# Mutating a minibinder against a bacterial reductase-activating protein

The starting design is a 92-residue minibinder that lies along a strand of its target, the bacterial anaerobic ribonucleoside-triphosphate reductase-activating protein.

Starting design: NNDEADKGVYIVVIISLEEDGDIYTLTVRLRSDRPSRRIPEFVQRIIDMIKAQGVKNQVADKTLELLKEMRKIAEENPGVTEITLTVKFKKQ

Target: MQIAEIIEKTEVEGPGIRTGLWLQGCTINCSSCCNQSFLPVNGGTFWNEEELAVNLASLDTDGITILGGEPLQQAKQLIIFLKHFKSISNKGIILFTGYTWETIEKSSIFKSLISLCDLVIAGPFIETLSPDIRRWIGSTNQTIHFITDYYSFLEPWPVFRKEIEFHLRDNEIIINGTPLEIGFI

Predicted starting complex, target first:
């Protein structure tokens, strides 16, 4: 599975302390995507799906948030990862995808993938429909789908706030989050 | 052993901005899984990175103000693992 970035512990990609897993590659052609380096399909770092699942399940986090480029464009590999992750962990699974819910429902492989998640945010980011008042949601066209009751405590859905996170990783600073009036987009 | 104590240390700074009508709520939060001498330097690097953006507005000014106070607190308290500073102010 091709991975653009892993942030082992982040507090700005969903409720609680999350592992952020950004998959590499996207052909949806989002003109305002904040993660332009994640769009090339031949970029990123290869991880074996089962080894990655073991590594991430061992972290002291509340769950995993799957983002990136477009996670569903690696659906087969992501299903292998999720099946293994769920077999060794009870942690919550959140998926962000640029595909619409209607597109997902017409695909047997996408339906199989989302059945392994707890919460799915579906739909492309559309700049003219941004910002949304819903926390973590980029534009008003995107839809929230509770697959299990794991994240039912998020209803009513939290109100939007801008958050930017700076991580110290060795001698590098990794920046993650939402654009904020201090720069960093 | 200081080198061993700093290996794999988790240090994060989160800057949050919430808007409610004409009121901003700005929070800067530091969190670390253990005490570290790298915390004040890390906060200073974030200050320098924000200044380098060249953004001139009320939110940037308040953010730098809170980060400078956070750095001072971390320098004065070597055992600190969490600092949260919040200000509420009216939009200009």
């Amino acid at each position: 599975m091709q991975i653009a970035e892993i942030i082992e512990k982040t507090e700005v990609e969903g409720p609680g302390i999350r592992t952020g897993l950004w998959l590499q590659g996207c052909t949806i052609n989002c003109s305002s995507c904040c993660n332009q380096s994640f769009l090339p399909v031949n970029g990123g770092t290869f991880w074996n799906e089962e080894e990655l699942a073991v590594n991430l399940a061992s972290l002291d986090t509340d769950g995993i948030t799957i983002l990136g480029g477009e996670p569903l464009q690696q659906a087969k590999q992501l299903i292998i990862f999720l099946k293994h992750f769920k077999s060794i962990s009870n942690k919550g699974i959140i998926l962000f995808t640029g595909y619409t819910w209607e597109t997902i429902e017409k695909s047997s492989i996408f339906k199989s993938l989302i059945s392994l998640c707890d919460l799915v945010i579906a739909g492309p980011f559309i700049e003219t429909l941004s910002p949304d008042i819903r926390r973590w949601i980029g534009s008003t066209n995107q839809t929230i789908h509770f697959i299990t009751d794991y994240y039912s405590f998020l209803e009513p859905w939290p109100v939007f706030r801008k958050e930017i996170e700076f991580h110290l990783r060795d001698n590098e600073i990794i920046i993650n989050g939402t654009p904020l009036e201090i720069g960093f987009i | 052993n200081n080198d061993e104590a700093d290996k794999g240390v988790y240090i994060v700074v989160i800057i949050s901005l919430e808007e409610d009508g004409d009121i901003y709520t700005l929070t800067v939060r530091l969190r670390s899984d253990r005490p570290s001498r790298r915390i004040p330097e890390f906060v200073q690097r974030i200050i320098d990175m924000i200044k380098a953006q060249g953004v001139k507005n009320q939110v940037a000014d308040k953010t730098l103000e809170l980060l400078k106070e956070m750095r001072k607190i971390a320098e004065e308290n070597p055992g600190v693992t969490e600092i949260t500073l919040t200000v509420k102010f009216k939009k200009q």

The binder's first strand, from I11 to L17, forms backbone hydrogen bonds with the target's K162 to L168 strand. Its second helix covers a hydrophobic target patch that includes F166, I173 and F184, while its second strand extends R29 and R31 toward target E11. All structures and binding outcomes here are computer predictions, not measurements.

## R38M and M49V

In the binder's second helix, R38 hydrogen-bonds to target N171 and the D170 backbone, while M49 rests on target I173, I175 and F184. What happens with methionine at 38 and valine at 49?

Predicted affinity is essentially unchanged, and neither mutation is kept. M38 only grazes target L168, and V49 retains just F184. New packing by binder I50 and A60 may offset the losses.

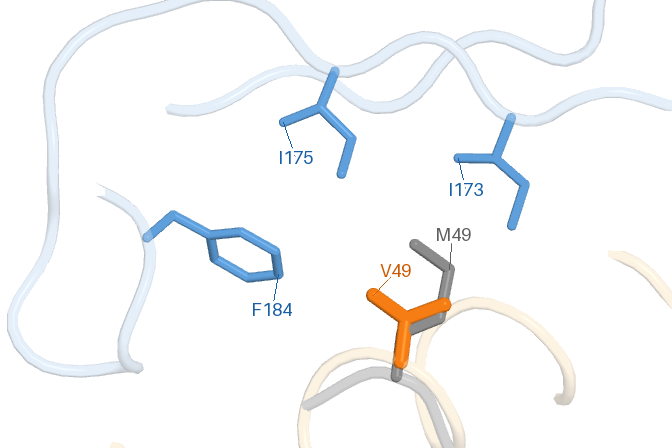
M49V, with the old side chain in gray, the new one in orange, and target I173, I175 and F184 in blue. Only one of the repeated predictions is pictured each time, with dashes for its possible hydrogen bonds; the description keeps to bonds found in a majority of the models.

## I50V and T63I

Second-helix I50 touches target I182 and F184, and third-helix T63 also meets I182. Does shrinking the first and making the second nonpolar matter?

The candidate ranks level with the start, which remains the working design. V50 keeps only F184 and I63 still meets I182, so hydrophobic contact may simply be redistributed.

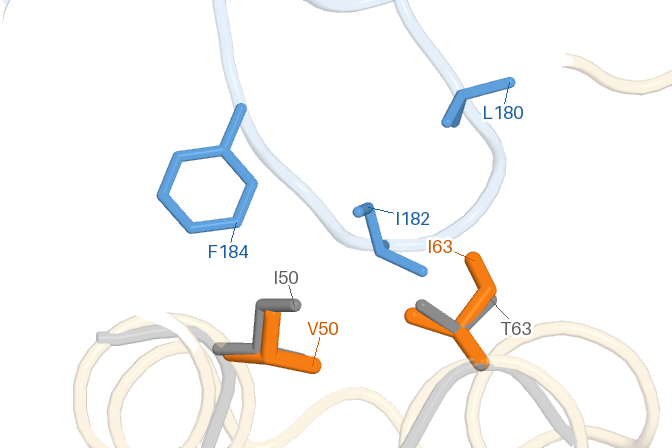
I50V and T63I beside target L180, I182 and F184.

## R29L

Binder R29 forms a salt bridge with target E11. How does an uncharged leucine fare?

The calculation has no real preference, and arginine stays. L29 scarcely reaches E11, which suggests that this salt bridge is dispensable, perhaps because binder R31 supplies another.

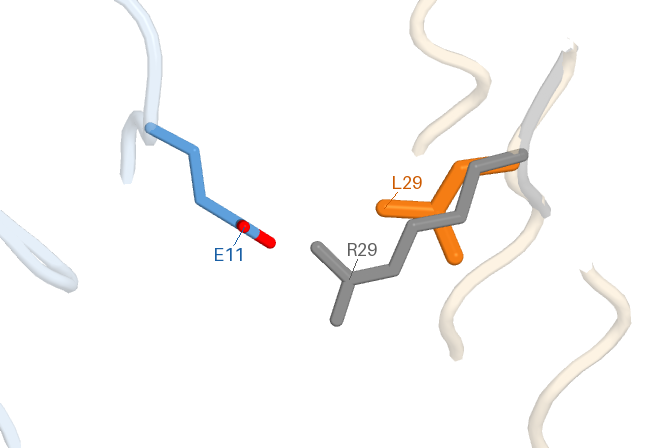
R29L near target E11.

## V13F

First-strand V13 pairs with target F166 through the backbone. What does an aromatic side chain do here?

The ranking holds steady, so valine is retained. F13 preserves the hydrogen bond and leans against F166, but binder I15 loses its contact with that ring, possibly an even trade.

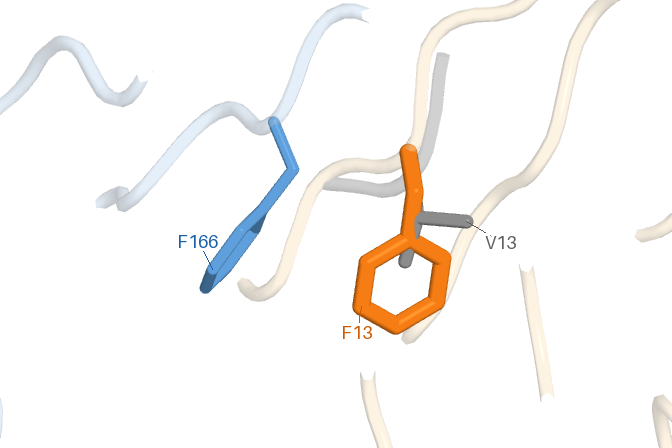
V13F next to target F166.

## S16T and I46L

First-strand S16 hydrogen-bonds to target E163, and second-helix I46 sits against target F166. What follows from threonine at 16 and leucine at 46?

Predicted affinity is higher, and this becomes the working design. T16 lies against target R161 and E163, while L46 still meets F166. Threonine generally suits strands and leucine helices, but this candidate alone cannot apportion the credit.

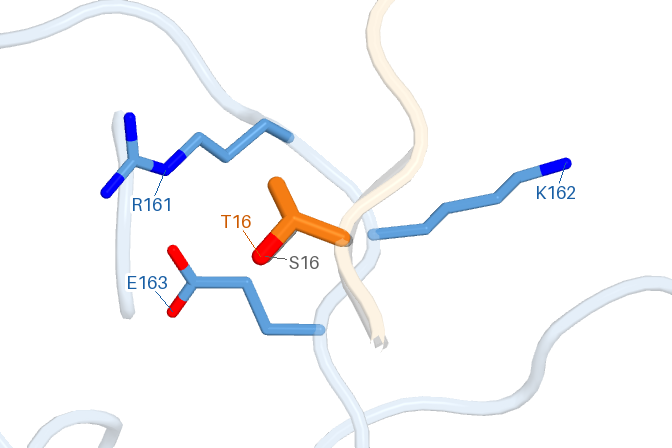
S16T with target R161, K162 and E163.

## L46I

Binder L46 now rests on target F166. What happens if isoleucine returns while T16 stays?

The reversal ranks lower, so leucine is kept and evidently contributes in its own right. I46 also touches F166, so the difference may lie in shape or in how a β-branched residue fits the helix.

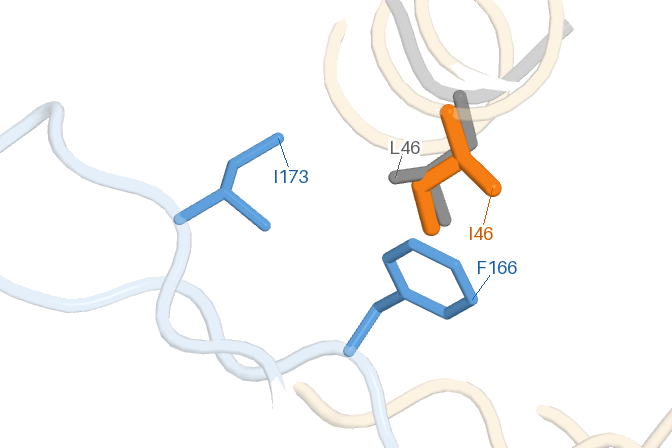
L46I beside target F166 and I173.

## R29E

The working design still pairs R29 with target E11. What does reversing the binder's charge do?

The calculation disfavors it, and it is dropped. E29 makes no lasting contact with the target. Since leucine gives up the same salt bridge without penalty, repulsion from E11 is the likelier cause.

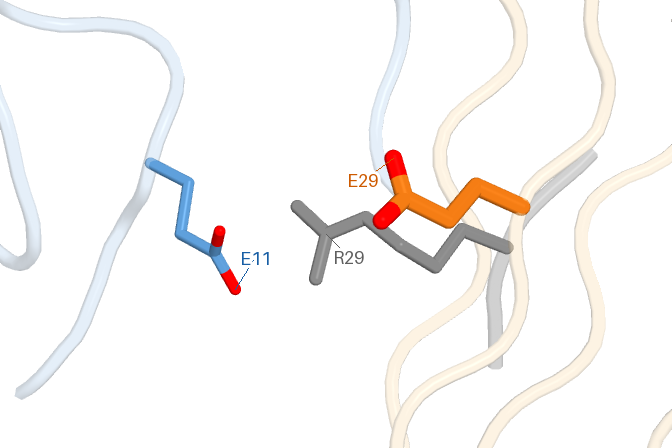
R29E near target E11.

## V12Y

First-strand V12 lies across target E165 and H167. How does the larger tyrosine compare?

It ranks alongside the working design and is not adopted. Y12 keeps both contacts and also touches and hydrogen-bonds to target E11. Such a bond may gain little over bonding with water.

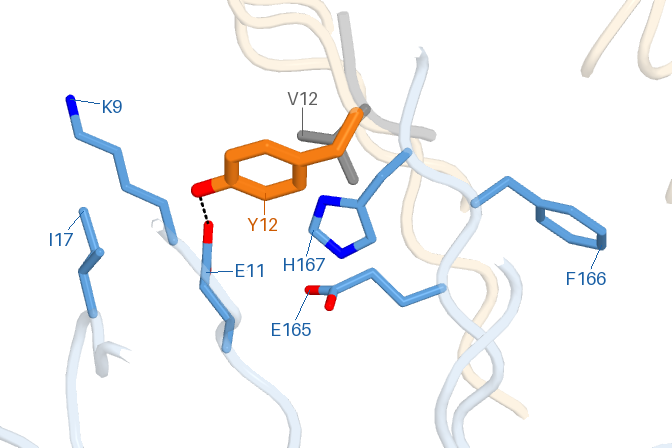
V12Y among target residues including E11, E165 and H167.

## R29P

Binder R29 reaches target E11 from within the second strand. What if proline takes its place?

Predicted affinity is far lower, and arginine remains. No reliable bound arrangement emerges, so there are no contacts to interpret. Proline lacks a backbone NH and restricts the chain's angles, so it probably disrupts the binder's sheet in a way that leucine and glutamate do not.

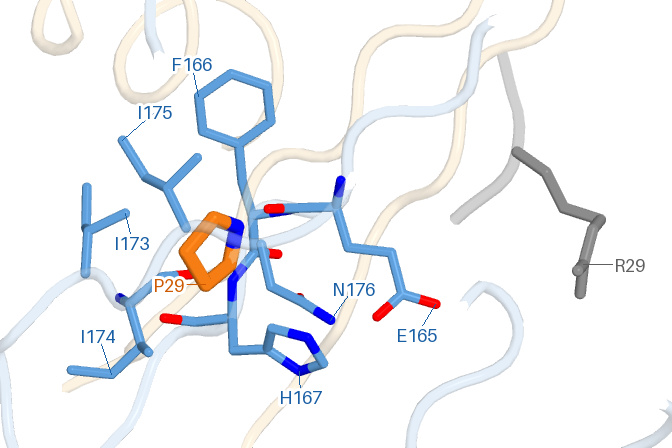
R29P laid onto the working design's pose, with target E165 to H167 and I173 to N176.

## V59H

In the third helix, binder V59 touches target E181. What effect does histidine have?

The ranking barely moves, and valine stays. H59 settles against target F184 and hydrogen-bonds to its backbone, while binder I15 and L17 lose contact with target L180. These shifts may cancel.

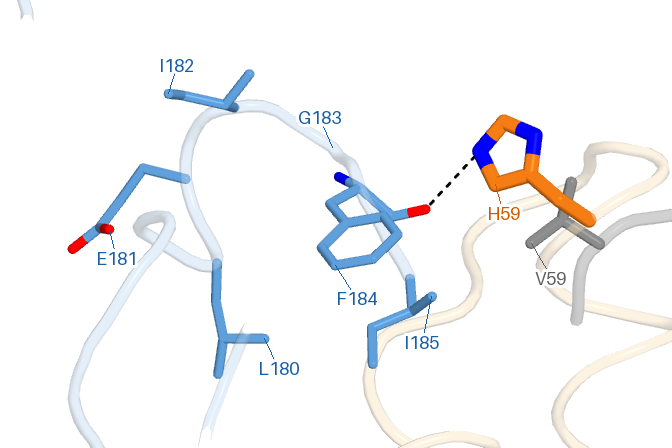
V59H alongside target L180 to I185.

## V9T and E18W

Binder V9, in a loop, brushes target L168, and first-strand E18 lies against target R161 and forms a salt bridge with it. How do threonine at 9 and tryptophan at 18 fare?

The pair ranks lower and is discarded. T9 has no stable partner, and W18 lies on target V159 and R161. Losing the charge pair is a plausible cause, though neither mutation is tested alone.

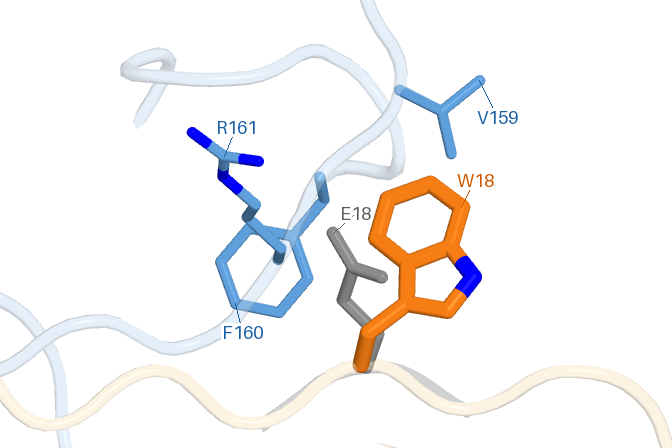
E18W with target V159, F160 and R161.

## R31K

Second-strand R31 forms a salt bridge with target E11. Does lysine, with the same charge, make a difference?

Lysine is favored by the calculation and joins the working design. K31 forms the same salt bridge, and the contacts do not explain the gain.

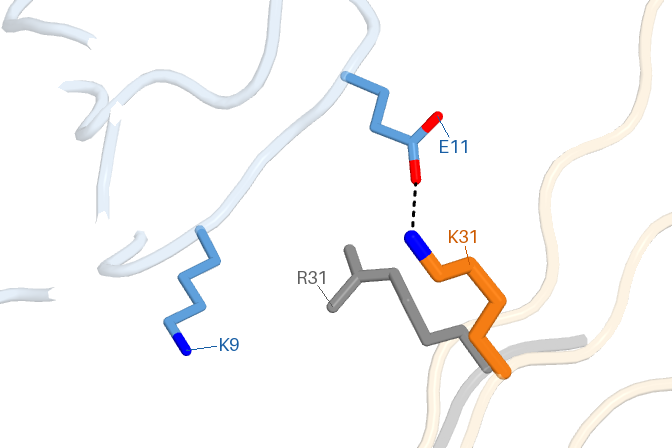
R31K near target K9 and E11.

## Y10K

In the loop before the first strand, binder Y10 hydrogen-bonds to target H167 and the backbone of target K9. What does lysine do here?

This candidate ranks higher, and the mutation is carried forward. K10 only skims target E8 and L168, but binder T16 gains a hydrogen bond to target E163, and binder E19 pairs with the backbone of target F160. The longer strand pairing may be responsible, as may a positive charge near E8.

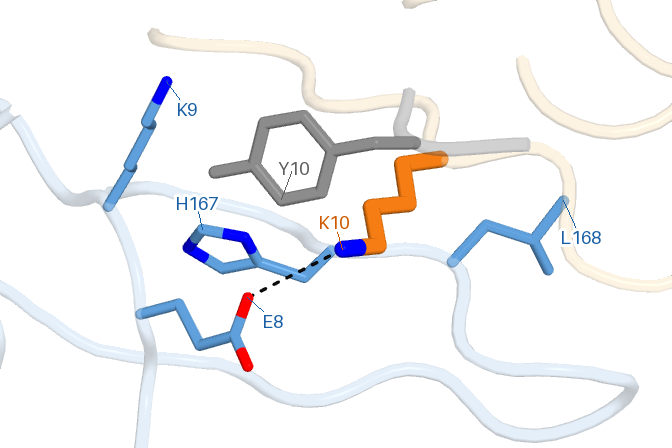
Y10K with target E8, K9, H167 and L168.

## L46Y

Binder L46 now contacts both F166 and I173 of the target. How does tyrosine suit this site?

Predicted affinity is lower, so leucine stays. Y46 keeps both contacts and hydrogen-bonds to the F166 backbone, but binder F42 loses F166, and binder R38 loses its bond to target D170. The bulkier ring probably displaces its helical neighbors.

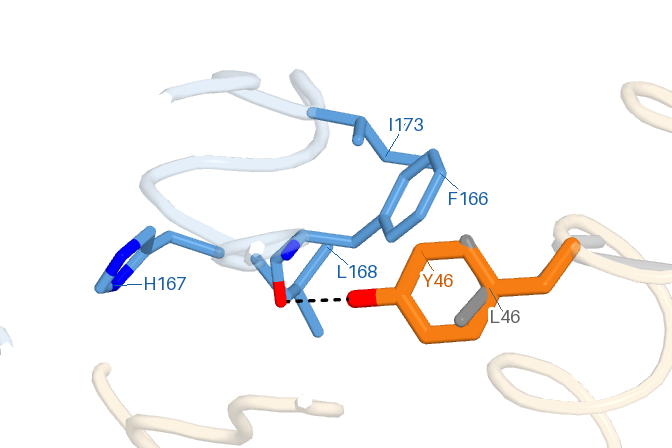
L46Y among target F166, H167, L168 and I173.

## V12I and A60T

First-strand V12 touches target E165 and H167, while third-helix A60 just reaches target E181 and I182. What comes of enlarging both?

Predicted affinity is much the same, and neither mutation is kept. I12 retains only H167, and T60 hydrogen-bonds to the E181 backbone. The effects may be individually small or may cancel.

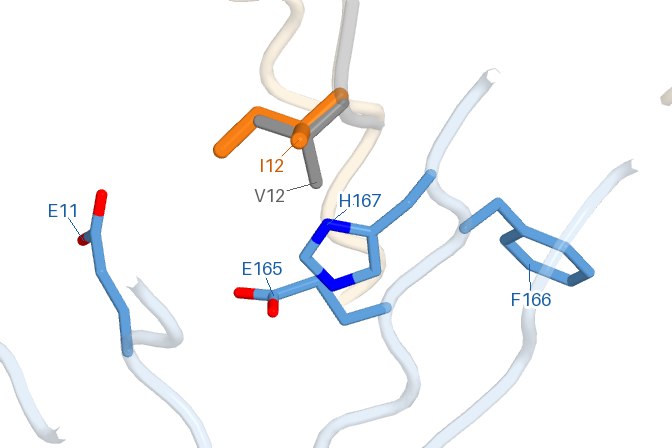
V12I with target E11, E165, F166 and H167.

## The resulting design

The best design overall carries Y10K, S16T, R31K and I46L. It ranks far higher than the start, and its interface is predicted with confidence.

Final sequence: NNDEADKGVKIVVIITLEEDGDIYTLTVRLKSDRPSRRIPEFVQRLIDMIKAQGVKNQVADKTLELLKEMRKIAEENPGVTEITLTVKFKKQ

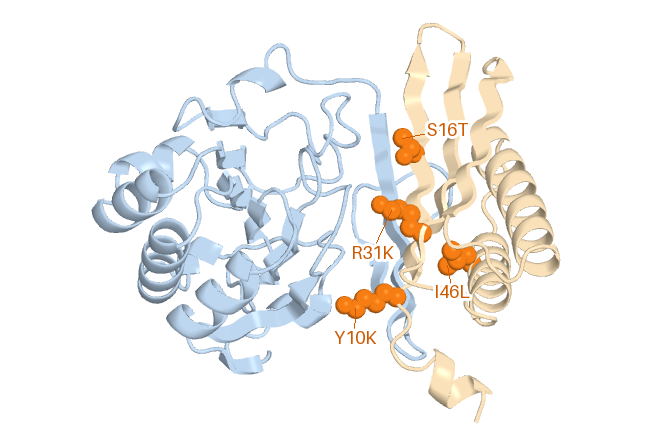
The whole final complex, with the target in pale blue, the binder in pale orange, and the side chains from Y10K, S16T, R31K and I46L as orange spheres.

## What this target wants from a binder

The predictions favor a binder strand, positions 11 to 19, paired with target F160 to L168. Nonpolar I11, I15 and L17 add packing, while T16 and E18 face target E163 and R161. In the second helix, F42, L46, M49 and I50 cover target F166, I173, I182 and F184, with leucine preferred at 46 over isoleucine or tyrosine. Near the target's acidic E8 and E11, lysine is favored at binder positions 10 and 31.

Position 29 accepts arginine or leucine, but the predictions argue against glutamate and especially proline there, and against combining V9T with E18W. The larger side chains tried at 12, 13 and 59 bring no predicted gain, even when they add contacts.